Nanobody design against a Streptomyces virginiamycin B lyase family protein

The target is a Streptomyces protein of the virginiamycin B lyase family, or possibly one domain of it.

Target sequence: MTSGTPGLPAPGLPAPDLLAPGLDGTAPYGITAGPDGALWWVEIAAGRVGRITTGGEISGFPLPDPAARPHVIAADPTGDGCWFTEWGAGSIGHVAPDGTFRHARLPAPGAEPHGLAVTADGTVWAALESGRPARLRPA

Starting nanobody, numbered sequentially: QVQLQESGGGLVQPGGSLRLSCAASGSISSFDVMGWYRQAPGKQRELVAAIYRGGGTYYADSVKGRFTISRDNAKNTVYLQMNSLKPEDTAVYYCTAFSARRLKEYWGQGTQVTVSS

Computed backbone of the complex, before any changes:
Amino acid sequence: MTSGTPGLPAPGLPAPDLLAPGLDGTAPYGITAGPDGALWWVEIAAGRVGRITTGGEISGFPLPDPAARPHVIAADPTGDGCWFTEWGAGSIGHVAPDGTFRHARLPAPGAEPHGLAVTADGTVWAALESGRPARLRPA
Amino acid sequence: QVQLQESGGGLVQPGGSLRLSCAASGSISSFDVMGWYRQAPGKQRELVAAIYRGGGTYYADSVKGRFTISRDNAKNTVYLQMNSLKPEDTAVYYCTAFSARRLKEYWGQGTQVTVSS
Repeated sequence: MTSGTPGLPAPGLPAPDLLAPGLDGTAPYGITAGPDGALWWVEIAAGRVGRITTGGEISGFPLPDPAARPHVIAADPTGDGCWFTEWGAGSIGHVAPDGTFRHARLPAPGAEPHGLAVTADGTVWAALESGRPARLRPA
Repeated sequence: QVQLQESGGGLVQPGGSLRLSCAASGSISSFDVMGWYRQAPGKQRELVAAIYRGGGTYYADSVKGRFTISRDNAKNTVYLQMNSLKPEDTAVYYCTAFSARRLKEYWGQGTQVTVSS
């Protein structure tokens, strides 16, 4: 079969699909594949952590601080759960696969964490708007 | 450039009512969250009520059933109706707005609410 539009470049990536229309307006930001095989994301406006299974089941876990403004999320490669930054609260959060939260306040006022990475040994690093990186070594 | 201007604070007796207003200099439909914080003397600032772009609301447990947040997009205004006021509601009330696109929280200057006989 020949293309109906000769001269176009070879196709690159396939077109993405849009999923889960019920999530309109939640302002999802960071997303990651979690250790439970599901996708986990943060909702910066709604103050929630969302989860979708590969079978399409959606759950939401409200943060204790609805104004935490969660921004970036990453899986913990050494264990259960995901780590995320809370830009508004100035903290690093953790969510277990069952939705249980832990929080660690950053020691500097006005920290405004953005990016986050978790190294192979489970150490959490966050980039702060203030310029200094933060490190959290879980027990 | 967004400015938030609160009004409607004042002195009221216990059991009374007040309506706070927050006028925005720009369209409030562009914000993902608008809300009210309060700070009482010697206390940390707390989120009292919020209204989300999709119409959902949040209320602190201490005000549920007594306070109602609403908005009028045509007037670029958010309201906090405060009924059955208690002395514990005495605080400076701040209007806030959050834009996810800009990653920015905007604050008004605050308005004093005093509940006293």

All structures here are computed, and the effect of each replacement is inferred from prediction rather than measured.

1. The replacement Y52->L in the nanobody's CDR2 is predicted to boost binding. Tyrosine rests against target A46, while leucine touches both A45 and A46. A compact aliphatic side chain may fit these small, nonpolar residues more closely. This design becomes the current lead.

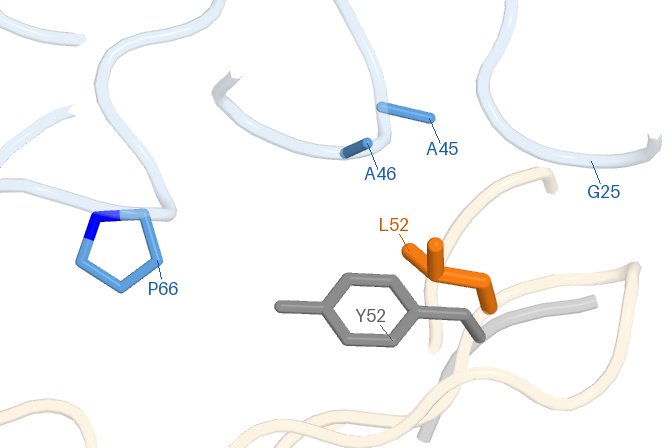
Y52->L near target A45 and A46, with the old side chain gray, the new one orange and target residues blue. The close-ups each come from a single predicted structure, whose polar contacts are dashed; the description keeps to bonds found in a majority of the models.

2. Combining Y58->D in CDR2 with E105->D in CDR3 gives a large predicted loss. D105 keeps the salt bridge to target R69, but position 58 lets go of target P66, and binder A100 loses its backbone hydrogen bond to target Y29. Either replacement could be responsible.

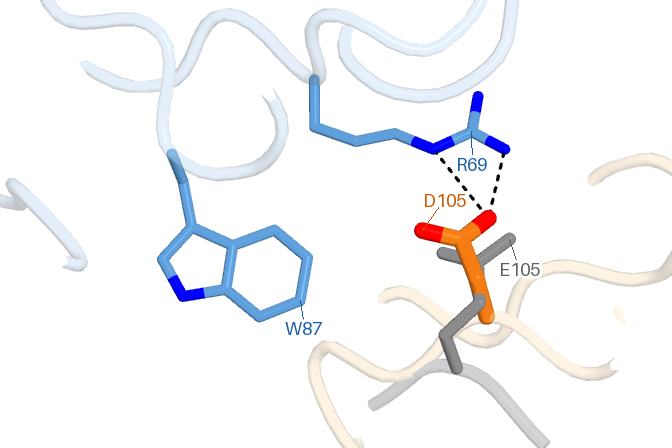
E105->D beside target R69 and W87.

3. With L52->F and, in CDR3, S99->L, the design ranks far worse. Like the original tyrosine, F52 touches target A46 but misses A45. Position 99 has no lasting target contact before or after, so the contacts explain little of so large a drop.

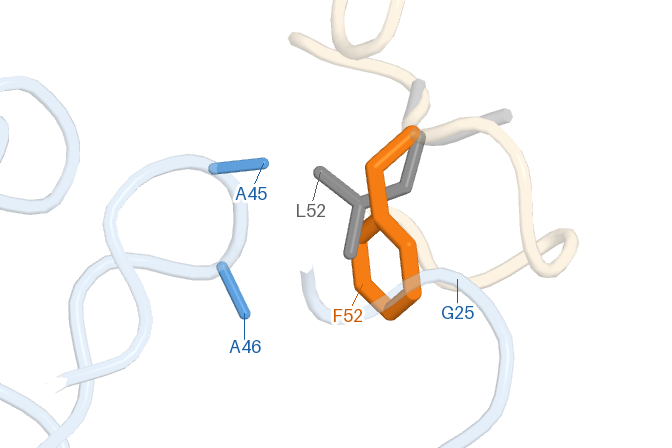
L52->F near target G25, A45 and A46.

4. F98->D in CDR3 is predicted to be very harmful. Phenylalanine lies against target I44, R69 and W87, whereas the aspartate design cannot be placed reliably. Although arginine offers an opposite charge, this patch probably needs nonpolar cover.

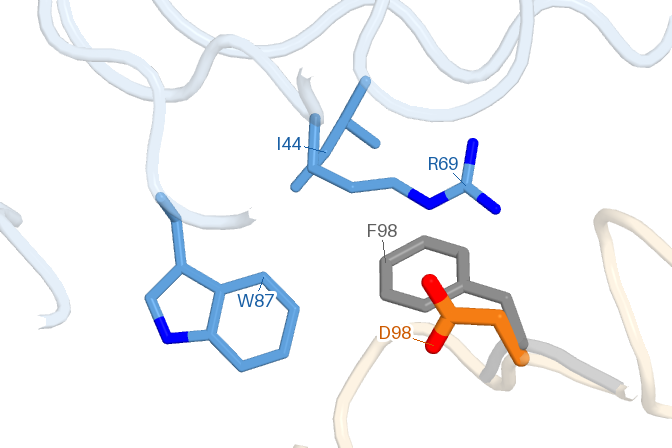
F98->D overlaid on the earlier pose, with target I44, R69 and W87.

5. F98->L is predicted to diminish binding. Leucine keeps target R69 and W87 but trades I44 for A45. Binder L52 also loses target A45, and binder A100 no longer leans on target Y29. Retaining nonpolar character may explain why the setback is milder than with aspartate.

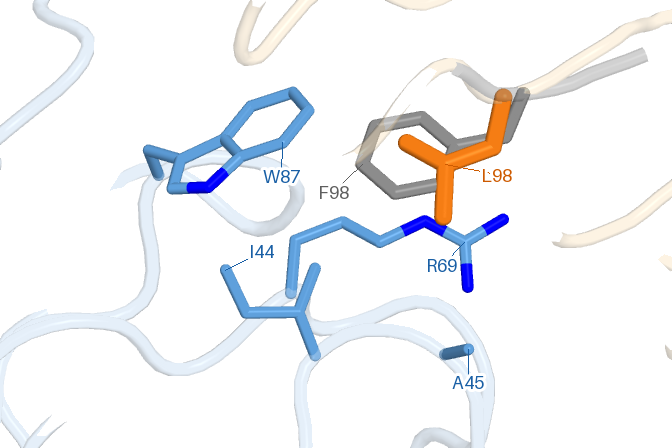
F98->L among target I44, A45, R69 and W87.

6. F98->I ranks far worse than the current lead. Isoleucine still meets target I44, R69 and W87, but the nanobody shifts: its framework Y37 gains target P66 and A67, while its L47 leaves target P66 and its L52 leaves target A45 and A46. Shape seems to matter here as well as hydrophobicity.

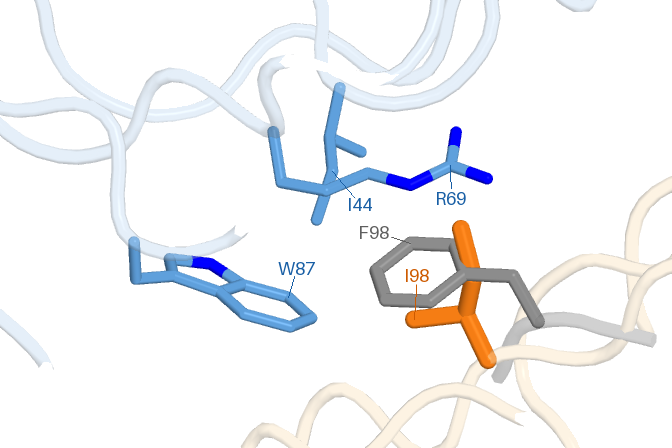
F98->I with target I44, R69 and W87.

7. Pairing V33->N in CDR1 with S99->L is predicted to diminish binding sharply. Valine's nonpolar contact with target A45 becomes a hydrogen bond to that residue's backbone, and L99 again finds no stable partner. The bond may not repay the cost of stripping water from asparagine, though L99 could also contribute.

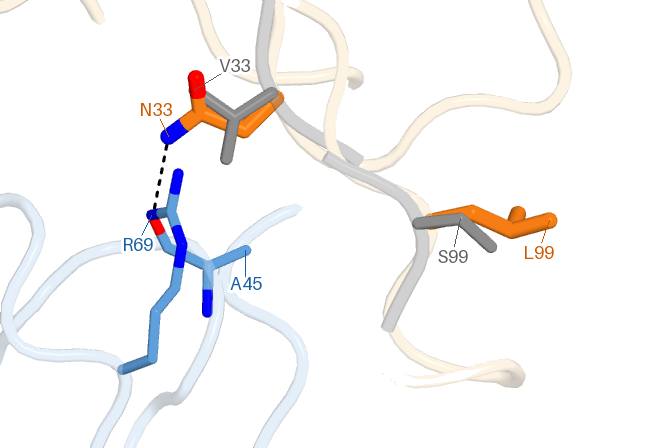
V33->N and S99->L, with target A45 and R69.

8. D32->Y in CDR1 and L103->Y in CDR3 together bring a large predicted loss. In the current lead, D32 only grazes target G25, A27 and A45, and L103 sits against target W87. The new design has no dependable placement, so contacts cannot show which tyrosine is at fault.

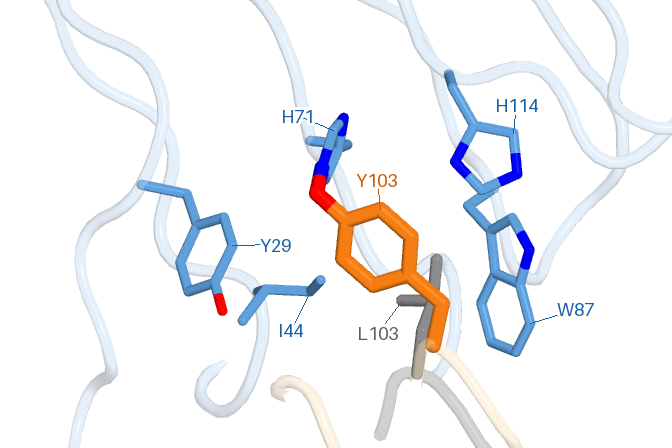
L103->Y, with target H71, W87 and H114.

9. The design carrying F98->L and L103->V ranks far worse. Both original side chains touch target W87, and shrinking them together may leave its ring poorly covered. The new pose is too uncertain to confirm this.

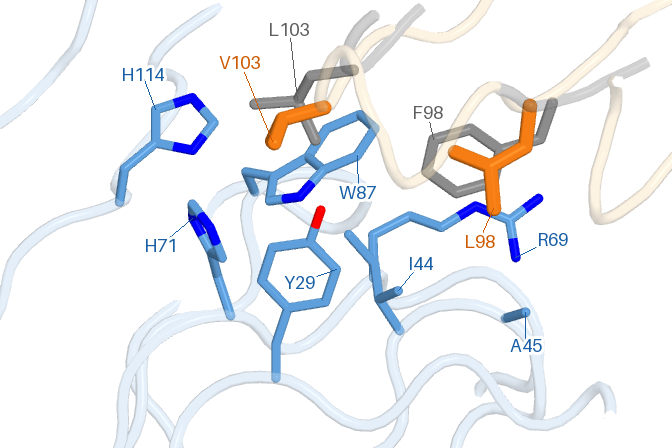
F98->L and L103->V, with target I44, R69 and W87.

10. F98->M with L103->F is predicted to be helpful. Flexible methionine retains target I44, R69 and W87. F103 keeps leucine's contact with target W87 and adds H71, E112 and H114, a ring-rich patch that plausibly suits phenylalanine. The nanobody shifts, so that its Y37 meets target P66 and A67 and hydrogen-bonds to the P66 backbone, while its L47 and L52 leave their earlier partners. A similar shift accompanies F98->I, so movement alone is unlikely to explain the gain. Neither replacement is tested alone, and both carry forward in the current lead.

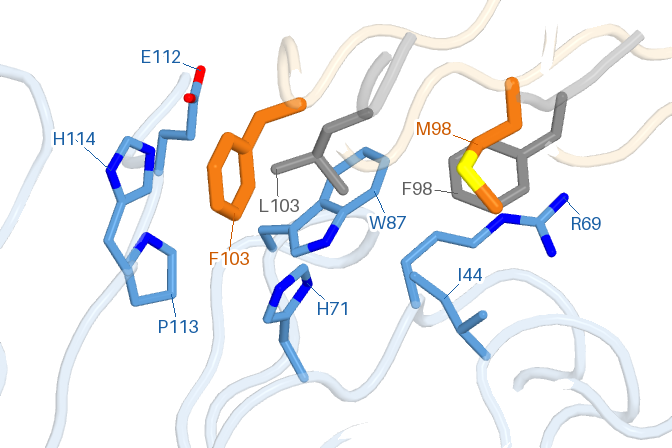
F98->M and L103->F among target I44, R69, H71, W87, E112 and H114.

11. A100->S plus F103->K is predicted to be strongly harmful. Serine keeps target Y29 and adds I44, while lysine keeps target H71, W87 and H114 but loses E112 despite its complementary charge. The nanobody slips toward its earlier pose, pulling its Y37 off target P66 and A67. Removing the ring is a plausible cause, though serine may share the blame.

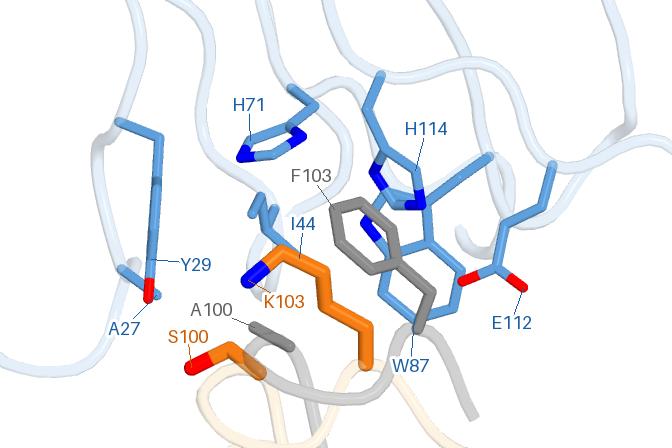
A100->S and F103->K near target Y29, H71, W87 and H114.

12. K104->E in CDR3 is predicted to be harmless but brings no gain, so the current lead keeps lysine. Either side chain merely brushes target W87, which probably explains why reversing the charge matters so little.

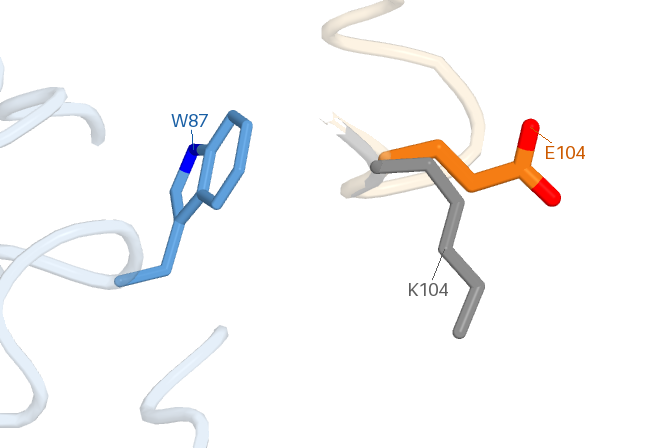
K104->E near target W87.

13. S99->A with F103->Q produces a large predicted loss. Position 99 gives up a faint contact with target W87. Glutamine hydrogen-bonds to that tryptophan and keeps target H71, but loses E112 and H114, and binder Y37 again leaves target P66 and A67. The new bond apparently cannot offset these changes.

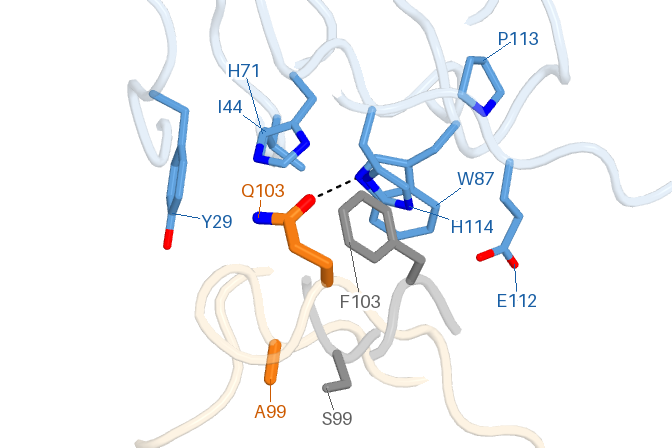
S99->A and F103->Q, with target H71, W87, E112 and H114.

14. A100->W ranks far worse. Alanine sits against target Y29, and with tryptophan no trustworthy pose emerges. There may simply be too little room for so large a side chain.

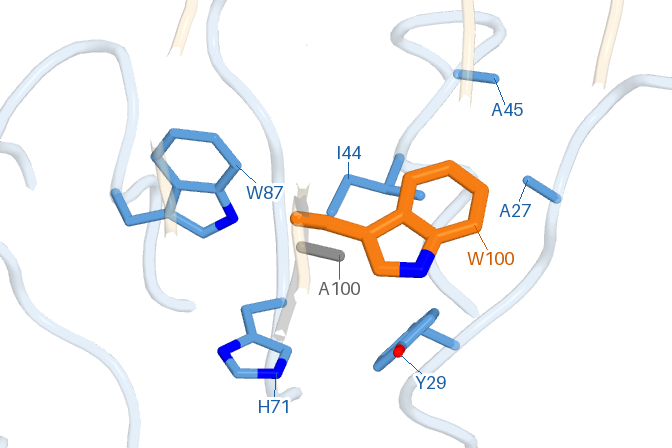
A100->W, with target A27, Y29 and I44.

15. F103->N alone is predicted to diminish binding greatly. Asparagine hydrogen-bonds to target W87 and touches H114, but no longer reaches H71 or E112. The pose shifts and binder Y37 loses target P66 and A67. This isolated replacement suggests that the broad ring is worth more than a polar bond.

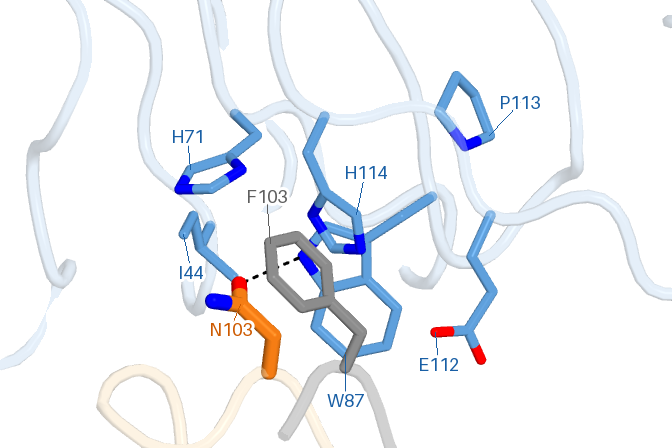
F103->N beside target H71, W87, E112 and H114.

16. R102->K in CDR3 ranks about level with the current lead and is not carried forward. Both residues are positive and only skim target E112. Binder R45 loses its contact with target P66, at no evident cost.

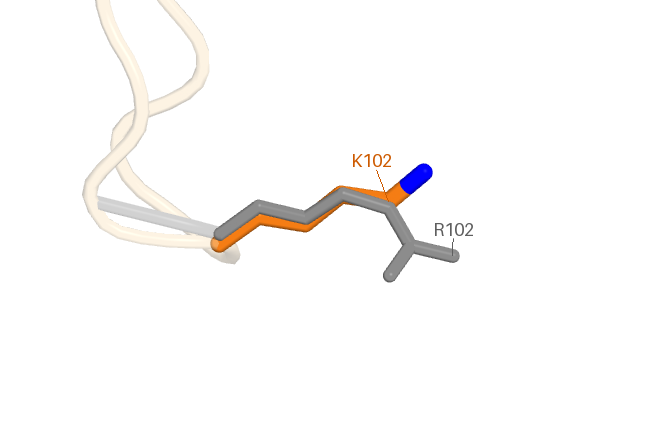
R102->K, with no target residue close enough to draw.

17. Y58->D together with F103->Q is predicted to be very harmful. In the current lead, Y58 covers target G25, T26 and A46; aspartate only grazes target P66. Glutamine hydrogen-bonds to target W87 but loses E112, and the shifted pose breaks binder Y37's hydrogen bonds to target P66 and R69. Both missing rings may contribute.

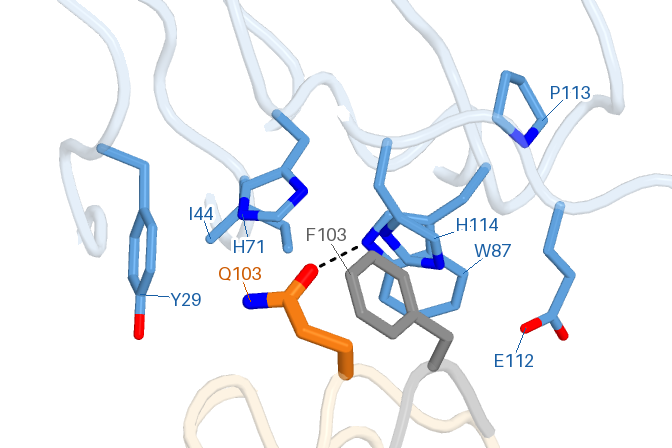
F103->Q near target H71, W87, E112 and H114.

18. F103->T gives a large predicted loss. Threonine keeps target W87 and H114 but misses H71 and E112, and binder R45 loses target P66. Since that last contact also disappears harmlessly with R102->K, poorer coverage by position 103 is the likelier cause.

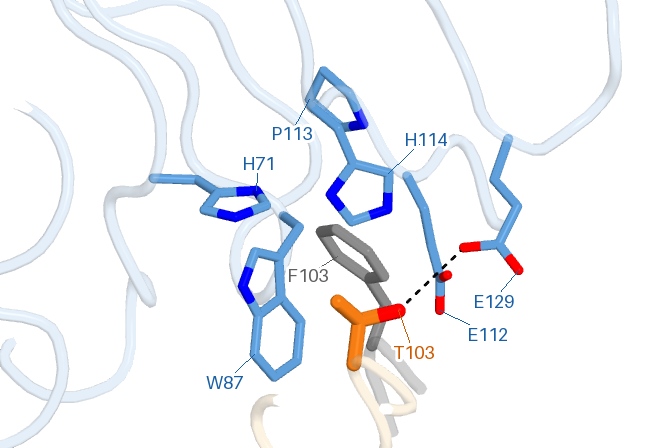
F103->T with target H71, W87, E112 and H114.

The best design overall is design 10, which carries Y52->L, F98->M and L103->F. It ranks far better than the starting nanobody, and its interface is predicted with moderate confidence.

Final sequence: QVQLQESGGGLVQPGGSLRLSCAASGSISSFDVMGWYRQAPGKQRELVAAILRGGGTYYADSVKGRFTISRDNAKNTVYLQMNSLKPEDTAVYYCTAMSARRFKEYWGQGTQVTVSS

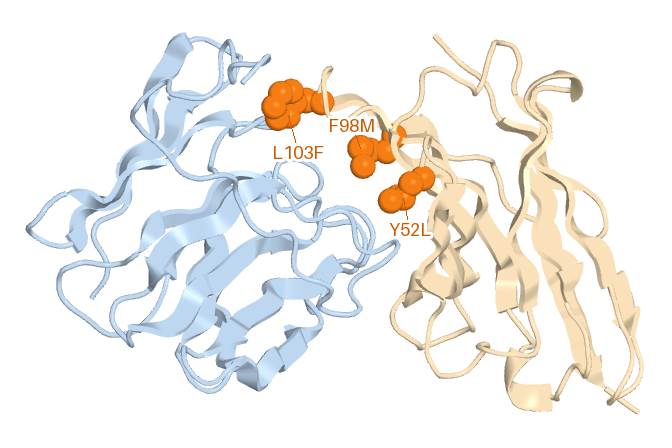
The final complex, with the target pale blue, the nanobody pale orange and the changed side chains as orange spheres.

The predictions favor a binder whose CDR3 covers target W87 and its neighbors with nonpolar side chains. Position 103 does best with phenylalanine, spanning target H71, W87, E112 and H114. Position 98 accepts phenylalanine or, alongside F103, methionine against target I44, R69 and W87. Nearby, small A100 fits against target Y29, and acidic E105 pairs with target R69.

Outside CDR3, the favored design sets V33 against target A45, L52 against target G25 and A27, and the Y58 ring over target G25, T26 and A46, although leucine's advantage at 52 is shown only in the earlier pose. The framework also takes part: Y37 hydrogen-bonds to target P66 and R69, and R45 forms a salt bridge with target D65.

The predictions argue against polar side chains at binder position 103, aspartate or branched aliphatic ones at 98, and tryptophan at 100. Aspartate at 58 and leucine at 99 are suspect, but appear only alongside other replacements. Positions 102 and 104, at the edge of the interface, tolerate the changes tried without predicted benefit.